The target was a DUF2190 family protein from Vibrionaceae: MRLLATNENLTLTAPSGGVQYGVPLKMGVVLVIPAMTVAEGQPFTGEVQGVFVGFPLKDGDTPNYAGEYAYFDSAASEFTLTKLTAPDDKPVGAFITEHETQALYVPGIL

The starting antibody Fv, numbered sequentially along each chain, was: VH: QVQLVQSGAEVKKPGASVKVSCKASGYNFIDDVINWMRQAPGQGLEWMGWILPYFDLTTYADKFQGRVTFTLDTSISTAYMELSRLRSDDTAVYYCARQELETRTYALDYWGQGTLVTVSS VL: DVVMTQSPLSLPVTLGQPASISCRSSQSLLHSNGKNLLHWYLQKPGQSPQLLIYLASNRASGVPDRFSGSGSGTDFTLKISRVEAEDVGVYYCMQSIQLPYTFGQGTKLEIK

Backbone model:
Amino acid sequence: MRLLATNENLTLTAPSGGVQYGVPLKMGVVLVIPAMTVAEGQPFTGEVQGVFVGFPLKDGDTPNYAGEYAYFDSAASEFTLTKLTAPDDKPVGAFITEHETQALYVPGIL
Amino acid sequence: QVQLVQSGAEVKKPGASVKVSCKASGYNFIDDVINWMRQAPGQGLEWMGWILPYFDLTTYADKFQGRVTFTLDTSISTAYMELSRLRSDDTAVYYCARQELETRTYALDYWGQGTLVTVSS
Amino acid sequence: DVVMTQSPLSLPVTLGQPASISCRSSQSLLHSNGKNLLHWYLQKPGQSPQLLIYLASNRASGVPDRFSGSGSGTDFTLKISRVEAEDVGVYYCMQSIQLPYTFGQGTKLEIK
Repeated sequence: MRLLATNENLTLTAPSGGVQYGVPLKMGVVLVIPAMTVAEGQPFTGEVQGVFVGFPLKDGDTPNYAGEYAYFDSAASEFTLTKLTAPDDKPVGAFITEHETQALYVPGIL
Repeated sequence: QVQLVQSGAEVKKPGASVKVSCKASGYNFIDDVINWMRQAPGQGLEWMGWILPYFDLTTYADKFQGRVTFTLDTSISTAYMELSRLRSDDTAVYYCARQELETRTYALDYWGQGTLVTVSS
Repeated sequence: DVVMTQSPLSLPVTLGQPASISCRSSQSLLHSNGKNLLHWYLQKPGQSPQLLIYLASNRASGVPDRFSGSGSGTDFTLKISRVEAEDVGVYYCMQSIQLPYTFGQGTKLEIK
């Protein structure tokens, strides 16, 4: 998963197991895309909004990138078109087309 | 029973604005996309854009960019379309329609009854 | 934009006879999921459009089985096996493969 465009990031402390560049995770209710790889307890920059490409998508899901809700399965660490149940029951973004590029829009709800 | 009910007919002068409402019932309003179309008298259908309710995310057809605004009030399951700087060629029936996301059909499965907007001097 | 072209634009039909409407797109409507994002609508006189066929060939709920859709890629057909008086109206094809969504010009079906 890589950043296509951004408006905001946070400095966060890596949780148990550390974080890997571009591998999304939930930290509490916040979807975070690490901009670097660090070990547990180390500070890192996390993207919390923007337009992303190269994100992990559930096998068999084929968005049209026409404004469909994107959900994040926190157990599988992947995005899906499929509406999920708690704690992942709220969408985290939308599958869109940005300048002819198929992308994930993450508005960064805080 | 999914239903979309629109506000009544409007008569406007050139240069004015119009705001059409579309009240949804029979489904969870935030789950699905609301699309707006129009149809000039004796003409075909023209897509104006859509709104994704949960994020208040809008897309407008280029022709309407800068003149149209989609809004919503999720507390009453209602979407709004406002068209500004009206011209006589904006005279049309305006429709809202639902696009159900979970079924992944990308079809407009339920339509409002339409709202006639007449722009005349 | 994807241009949708219908033919014929006017279709007078005798009651009980078959009818066929063609829809052609300027680019493929076949999605990578194997489905054609092509839909048919009927607008009866004085009414709003109603969904008739979705994904090229699936009848919407409540649509009689005399309506069928076929085709793939850029060429699609709506068929009515036996036209009834209630079938009068304007038929539209619509693509949703990309934004903006676009409609065909419409085919006006009327009883002669």

All structures and outcomes described here were predicted computationally, and none was tested by experiment.

The first design, heavy-chain I30L and R104G, gave a large loss of predicted affinity. I30 had made a backbone hydrogen bond to target Y69, while R104 had formed a salt bridge with target D61, rested against L81 and hydrogen-bonded to T82. The new complex could not be modelled reliably, but glycine has no side chain to take over the arginine's contacts. The starting antibody remained the working design.

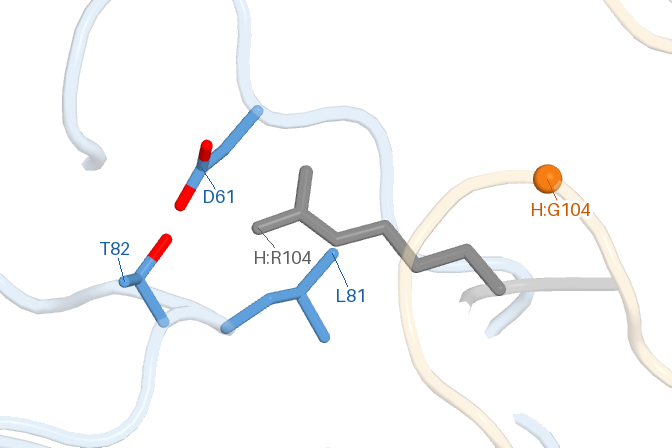
Heavy-chain R104G is overlaid on the earlier pose, with the old side chain gray, the new residue orange and target D61, L81 and T82 blue. In every panel, a dashed line is a polar contact in that particular model; some don't hold up in repeat predictions, and the text doesn't count them.

With heavy-chain V33L and light-chain S32A, recognition of the target was predicted to improve. L33 just reached target A66, where valine had made no lasting contact, and A32 sat more closely against target T62. Both changes may have improved the nonpolar fit, although heavy-chain D31 lost its salt bridge to target K83. Both were kept.

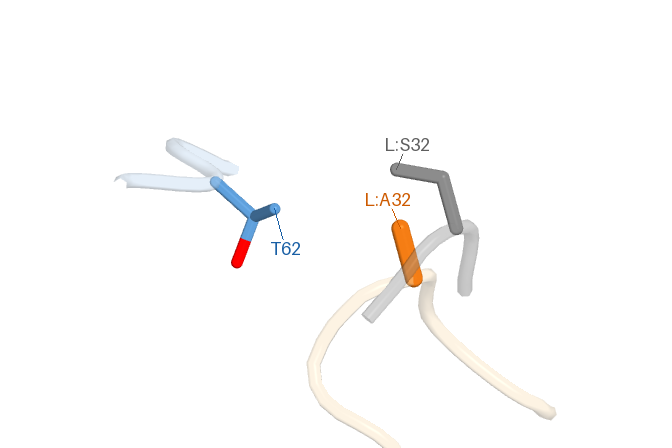
Light-chain S32A is shown beside target T62.

When the binder took on heavy-chain Y54R and L101Q with light-chain N33S, the result was better predicted binding. R54 still lay against target Y69 and P91 and hydrogen-bonded to Y69, while Q101 added a hydrogen bond to the backbone of target G67. These polar contacts may have helped. S33, like asparagine, only grazed target T62. All three replacements entered the working design.

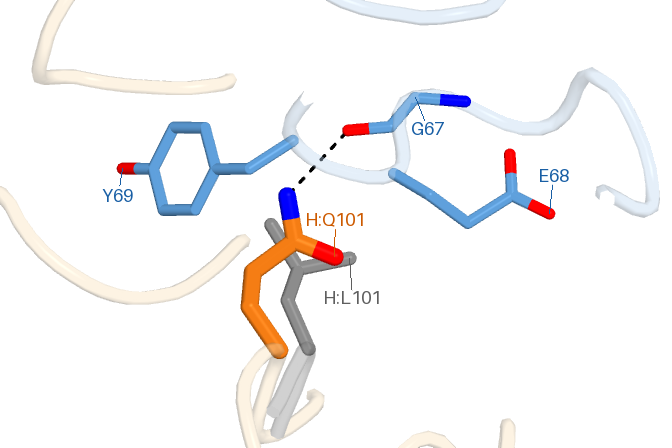
Heavy-chain L101Q is shown with target G67, E68 and Y69.

Bearing heavy-chain L57V and R104W with light-chain Y101L, the binder was predicted to bind far less strongly. V57 still met target Y105. W104 lay against target L81 and T82 but lacked arginine's hydrogen bond to the L81 backbone, and light-chain L101 lost a faint contact with target A66. Either loss could have mattered, and the design was set aside.

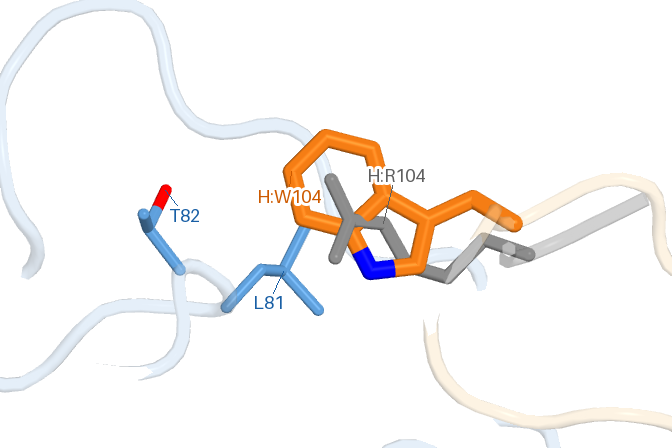
Heavy-chain R104W is shown with target L81 and T82.

For the binder carrying heavy-chain L33F and W50L with light-chain H31R, predicted association was strongly disfavored relative to the working design. W50 had covered target A66 and G67, with L33 near A66, and H31 had lain against target T62 and N64. No dependable structure emerged, so a poorer fit after trading flat rings for flexible side chains was only a possibility.

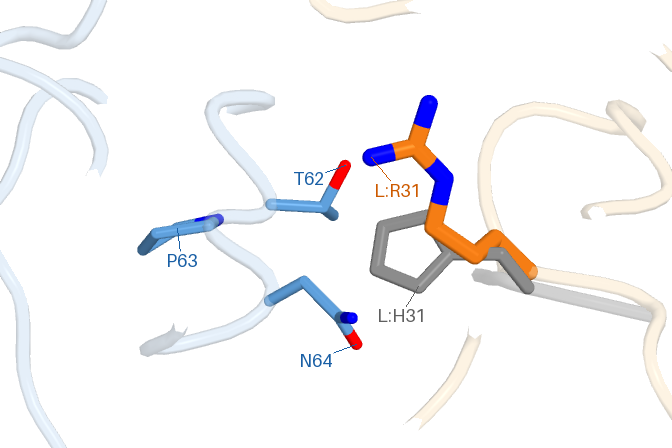
Light-chain H31R is overlaid on the earlier pose near target T62, P63 and N64.

Heavy-chain Q101L with light-chain S33N lowered predicted affinity. Leucine contacted target G67 and Y69 but could not supply glutamine's hydrogen bond to the G67 backbone, a possible cost in this setting. N33 stayed at the fringe of target T62, while light-chain H31 shifted its hydrogen bond from T62 to target N64. Neither reversion was kept.

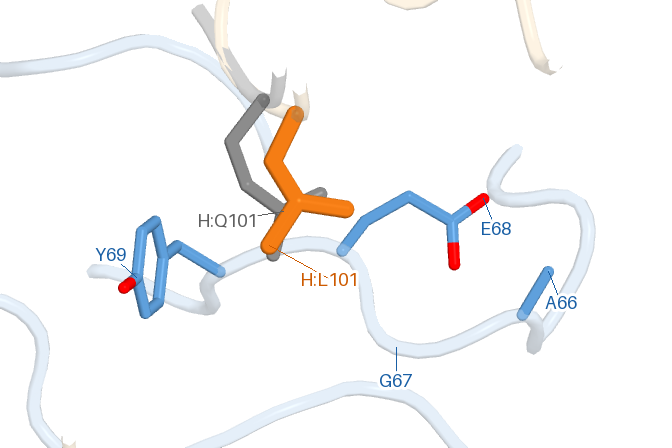
Heavy-chain Q101L is shown with target A66, G67, E68 and Y69.

With heavy-chain R54Y and light-chain I97L, recognition was expected to deteriorate. Y54 contacted target Y69, P91 and L110, and L97 preserved a backbone hydrogen bond to target N64. The cost may have arisen elsewhere, as heavy-chain D31 and R104 lost hydrogen bonds to target Y69 and L81, respectively.

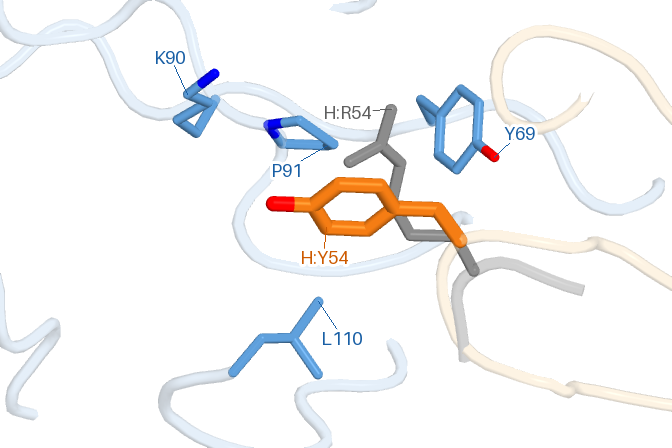
Heavy-chain R54Y is shown with target Y69, K90, P91 and L110.

Taking on heavy-chain L57I and light-chain Q98Y resulted in a loss of predicted binding. I57 reached target I96 as well as Y105, whereas Y98 gave up glutamine's marginal contact with target N64. These small changes did not clearly explain the decline, and the working design stood.

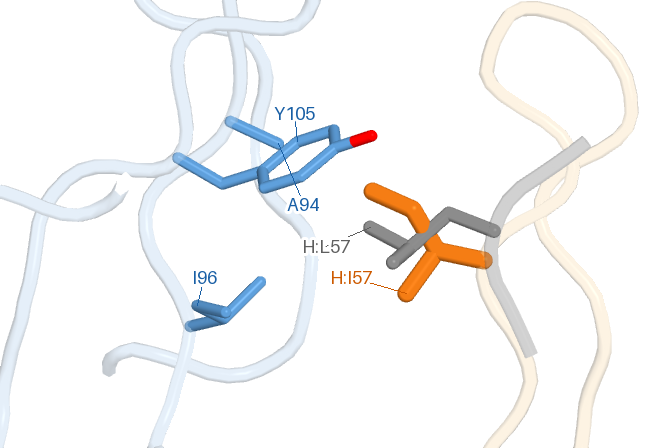
Heavy-chain L57I is shown with target A94, I96 and Y105.

Bearing heavy-chain R54Y, Q99L and Q101L, the binder was predicted to bind more strongly. Y54 rested on target Y69 and P91, and L101 on target G67 and Y69, each without its predecessor's hydrogen bond. Both reversions had appeared in less favorable designs, which suggested a role for Q99L, though no design isolated it. Position 99 had no stable target contact before or after, so any benefit was probably indirect, perhaps through loop shape. All three were carried forward.

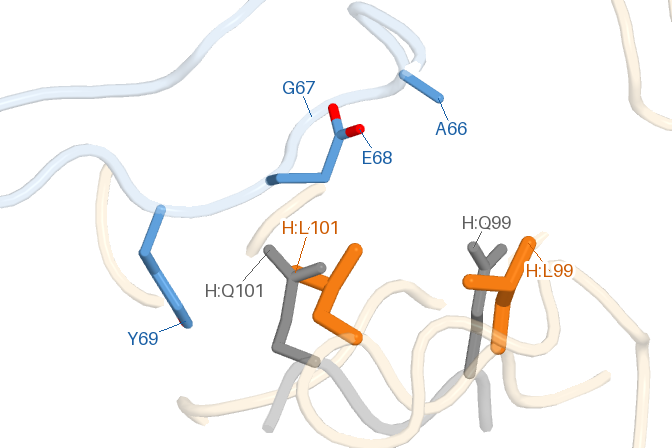
Heavy-chain Q101L and Q99L are shown with target A66, G67, E68 and Y69.

For the binder carrying heavy-chain Y54E and light-chain I97H, modelled association was less favorable than for the working design. H97 gained a backbone hydrogen bond to target N64, and E54 gained one to target Y69 but lost contact with P91. A carboxylate probably suited these two target rings less well than tyrosine or the long side chain of arginine.

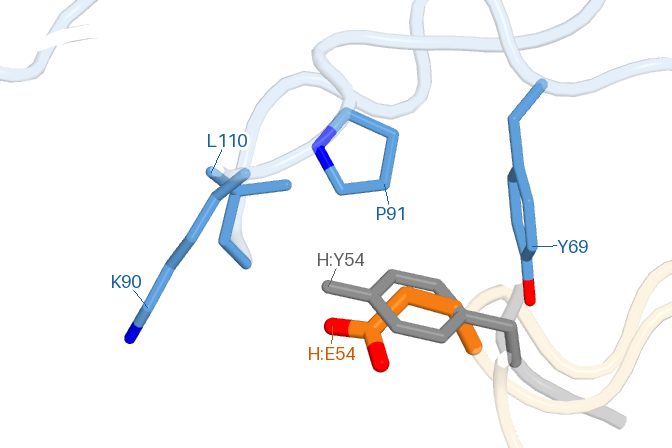
Heavy-chain Y54E is shown with target Y69, K90, P91 and L110.

Heavy-chain L57G with light-chain S96N brought a steep fall in predicted affinity. Glycine removed the side chain that had rested on target Y105, and asparagine added bulk where S96 had made a backbone hydrogen bond to target N64. Either might have been disruptive, but the binder could not be placed with confidence.

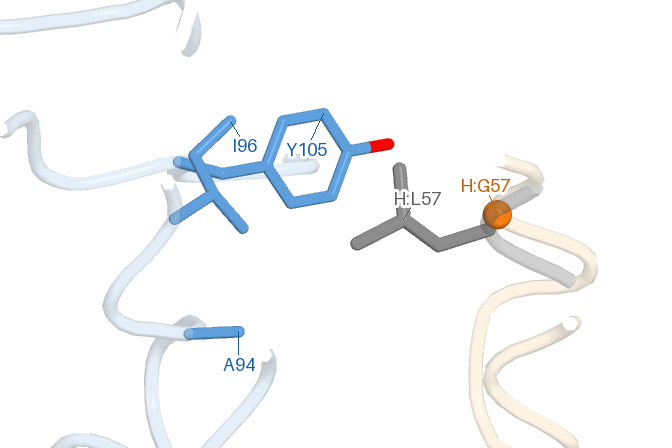
Heavy-chain L57G is overlaid on the earlier pose near target A94, I96 and Y105.

With heavy-chain W50Y and Y106W, recognition was predicted to improve. W50 had contacted target G67, whereas Y50 covered both A66 and G67 and hydrogen-bonded to the G67 backbone. Such small residues leave their backbone accessible, which may have suited a ring bearing a hydroxyl. W106 gave up target A66 but preserved the contacts with N64 and E68, including the hydrogen bond to E68. Heavy-chain D31 also regained its salt bridge to target K83. This became the working design.

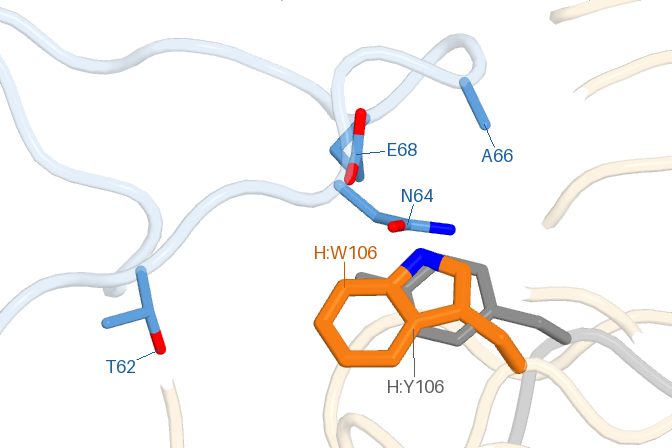
Heavy-chain Y106W is shown with target T62, N64, A66 and E68.

When the binder took on heavy-chain D31K with light-chain S96N and Y101R, the result was a large loss of predicted binding. D31 had paired with target K83, so lysine could have introduced repulsion. S96 had bonded to target N64, and Y101 had brushed target A66. Without a trustworthy structure the cause remained open, although S96N had now appeared in two steep losses.

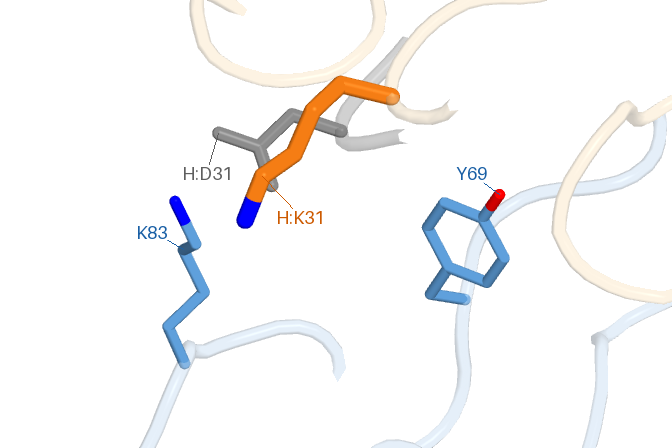
Heavy-chain D31K is shown with target Y69 and K83.

Bearing heavy-chain L101Y and W106N, the binder was expected to bind much less strongly. L101 had lain against target E68 and Y69, and W106 against target N64 and E68. Tyrosine may have crowded one site while asparagine underfilled the other, but the modelled complex was too uncertain to tell.

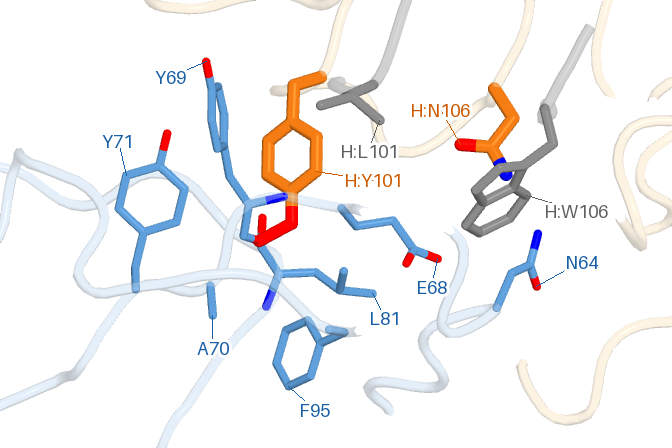
Heavy-chain L101Y and W106N are shown with target residues including N64, E68 and Y69.

For the binder carrying heavy-chain F55L and L57R, predicted association was strongly disfavored. F55 had spanned target Y69, P91, V92, G93 and P107. Leucine found other neighbors but lost the valine and both prolines, suggesting that the broad ring fitted this patch better. R57 stayed against target Y105 and added a salt bridge to E98, yet the pair was not kept.

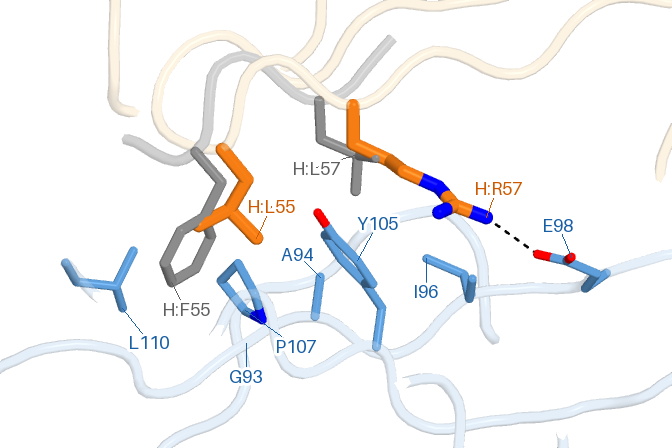
Heavy-chain F55L and L57R are shown with target residues including G93, E98, Y105 and P107.

Heavy-chain Y50R with light-chain S33M reduced predicted affinity. R50 hydrogen-bonded to the backbone of target A66 but lost tyrosine's close fit over A66 and G67 and its bond to G67. Because M33, like serine, only skimmed target T62, the missing ring seemed the likelier cause.

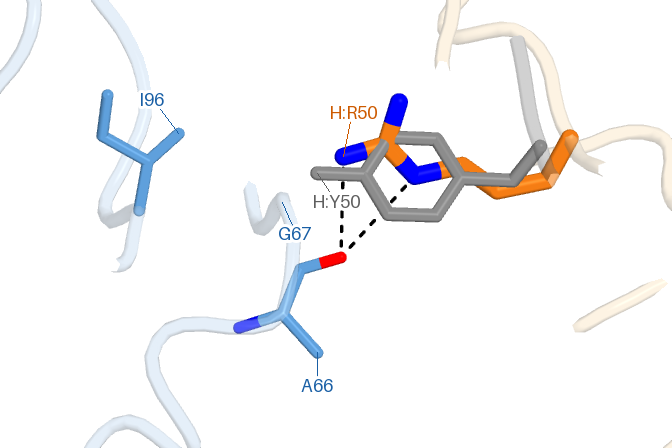
Heavy-chain Y50R is shown with target A66, G67 and I96.

With heavy-chain Y54I and light-chain Y101L, recognition was predicted to deteriorate sharply. I54 preserved the contacts with target Y69 and P91, while light-chain positions 99 and 101 both lost touch with target A66. These changes hardly explained so large a decline. Y101L had also featured in an earlier steep loss, so that tyrosine may have supported the surrounding loops.

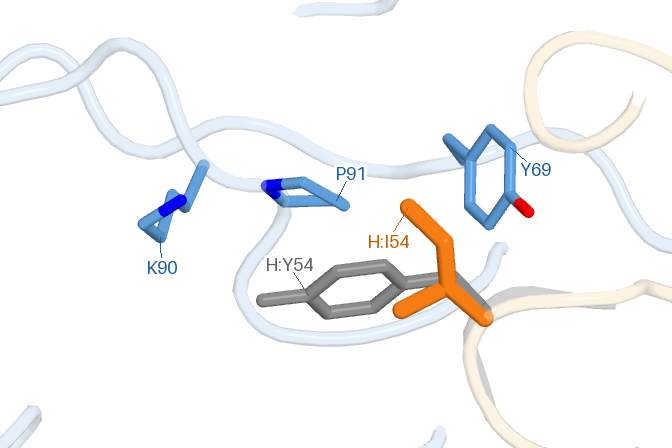
Heavy-chain Y54I is shown with target Y69, K90 and P91.

The best design overall carried heavy-chain V33L, W50Y, Q99L and Y106W with light-chain S32A and N33S. Its interface was modelled with confidence, and its predicted binding was far better than that of the starting antibody.

Its sequence was: VH: QVQLVQSGAEVKKPGASVKVSCKASGYNFIDDLINWMRQAPGQGLEWMGYILPYFDLTTYADKFQGRVTFTLDTSISTAYMELSRLRSDDTAVYYCARLELETRTWALDYWGQGTLVTVSS VL: DVVMTQSPLSLPVTLGQPASISCRSSQSLLHASGKNLLHWYLQKPGQSPQLLIYLASNRASGVPDRFSGSGSGTDFTLKISRVEAEDVGVYYCMQSIQLPYTFGQGTKLEIK

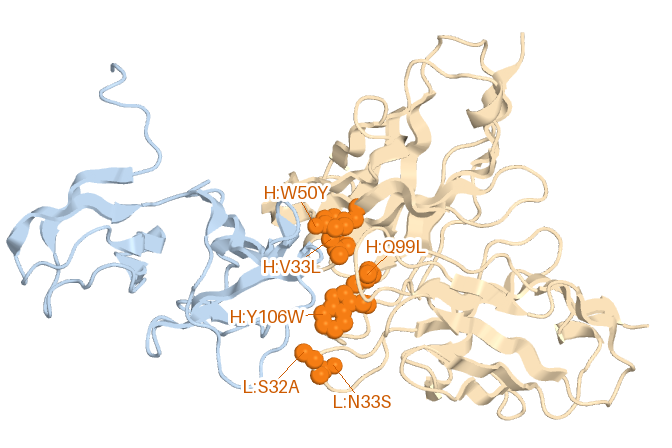
The final complex is shown with the target pale blue, the binder pale orange and the side chains that differ from the start as orange spheres.

Against this target, the predictions favored aromatic and aliphatic side chains accompanied by a few polar contacts. Heavy-chain L52, Y54, F55 and L101 surrounded target Y69, with a backbone hydrogen bond from heavy-chain I30. The F55 ring extended over target P91 to G93 and P107, and heavy-chain L57 met target Y105. Along target T62 to E68, the preferred residues were hydrogen-bonding aromatics, heavy-chain Y50 and W106, assisted by light-chain H31 and L99 and the small light-chain A32 and S96. Charge was favored at heavy-chain D31, opposite target K83, and at heavy-chain R104, beside target L81 and T82.

The predictions also favored keeping heavy-chain L99 and light-chain Y101, despite their having little or no target contact. They disfavored designs that removed the rings at heavy-chain 50, 55 or 106, replaced heavy-chain L57 or R104, reversed the charge of heavy-chain D31, or enlarged light-chain S96. Because every design combined replacements, these preferences for single positions remained inferences.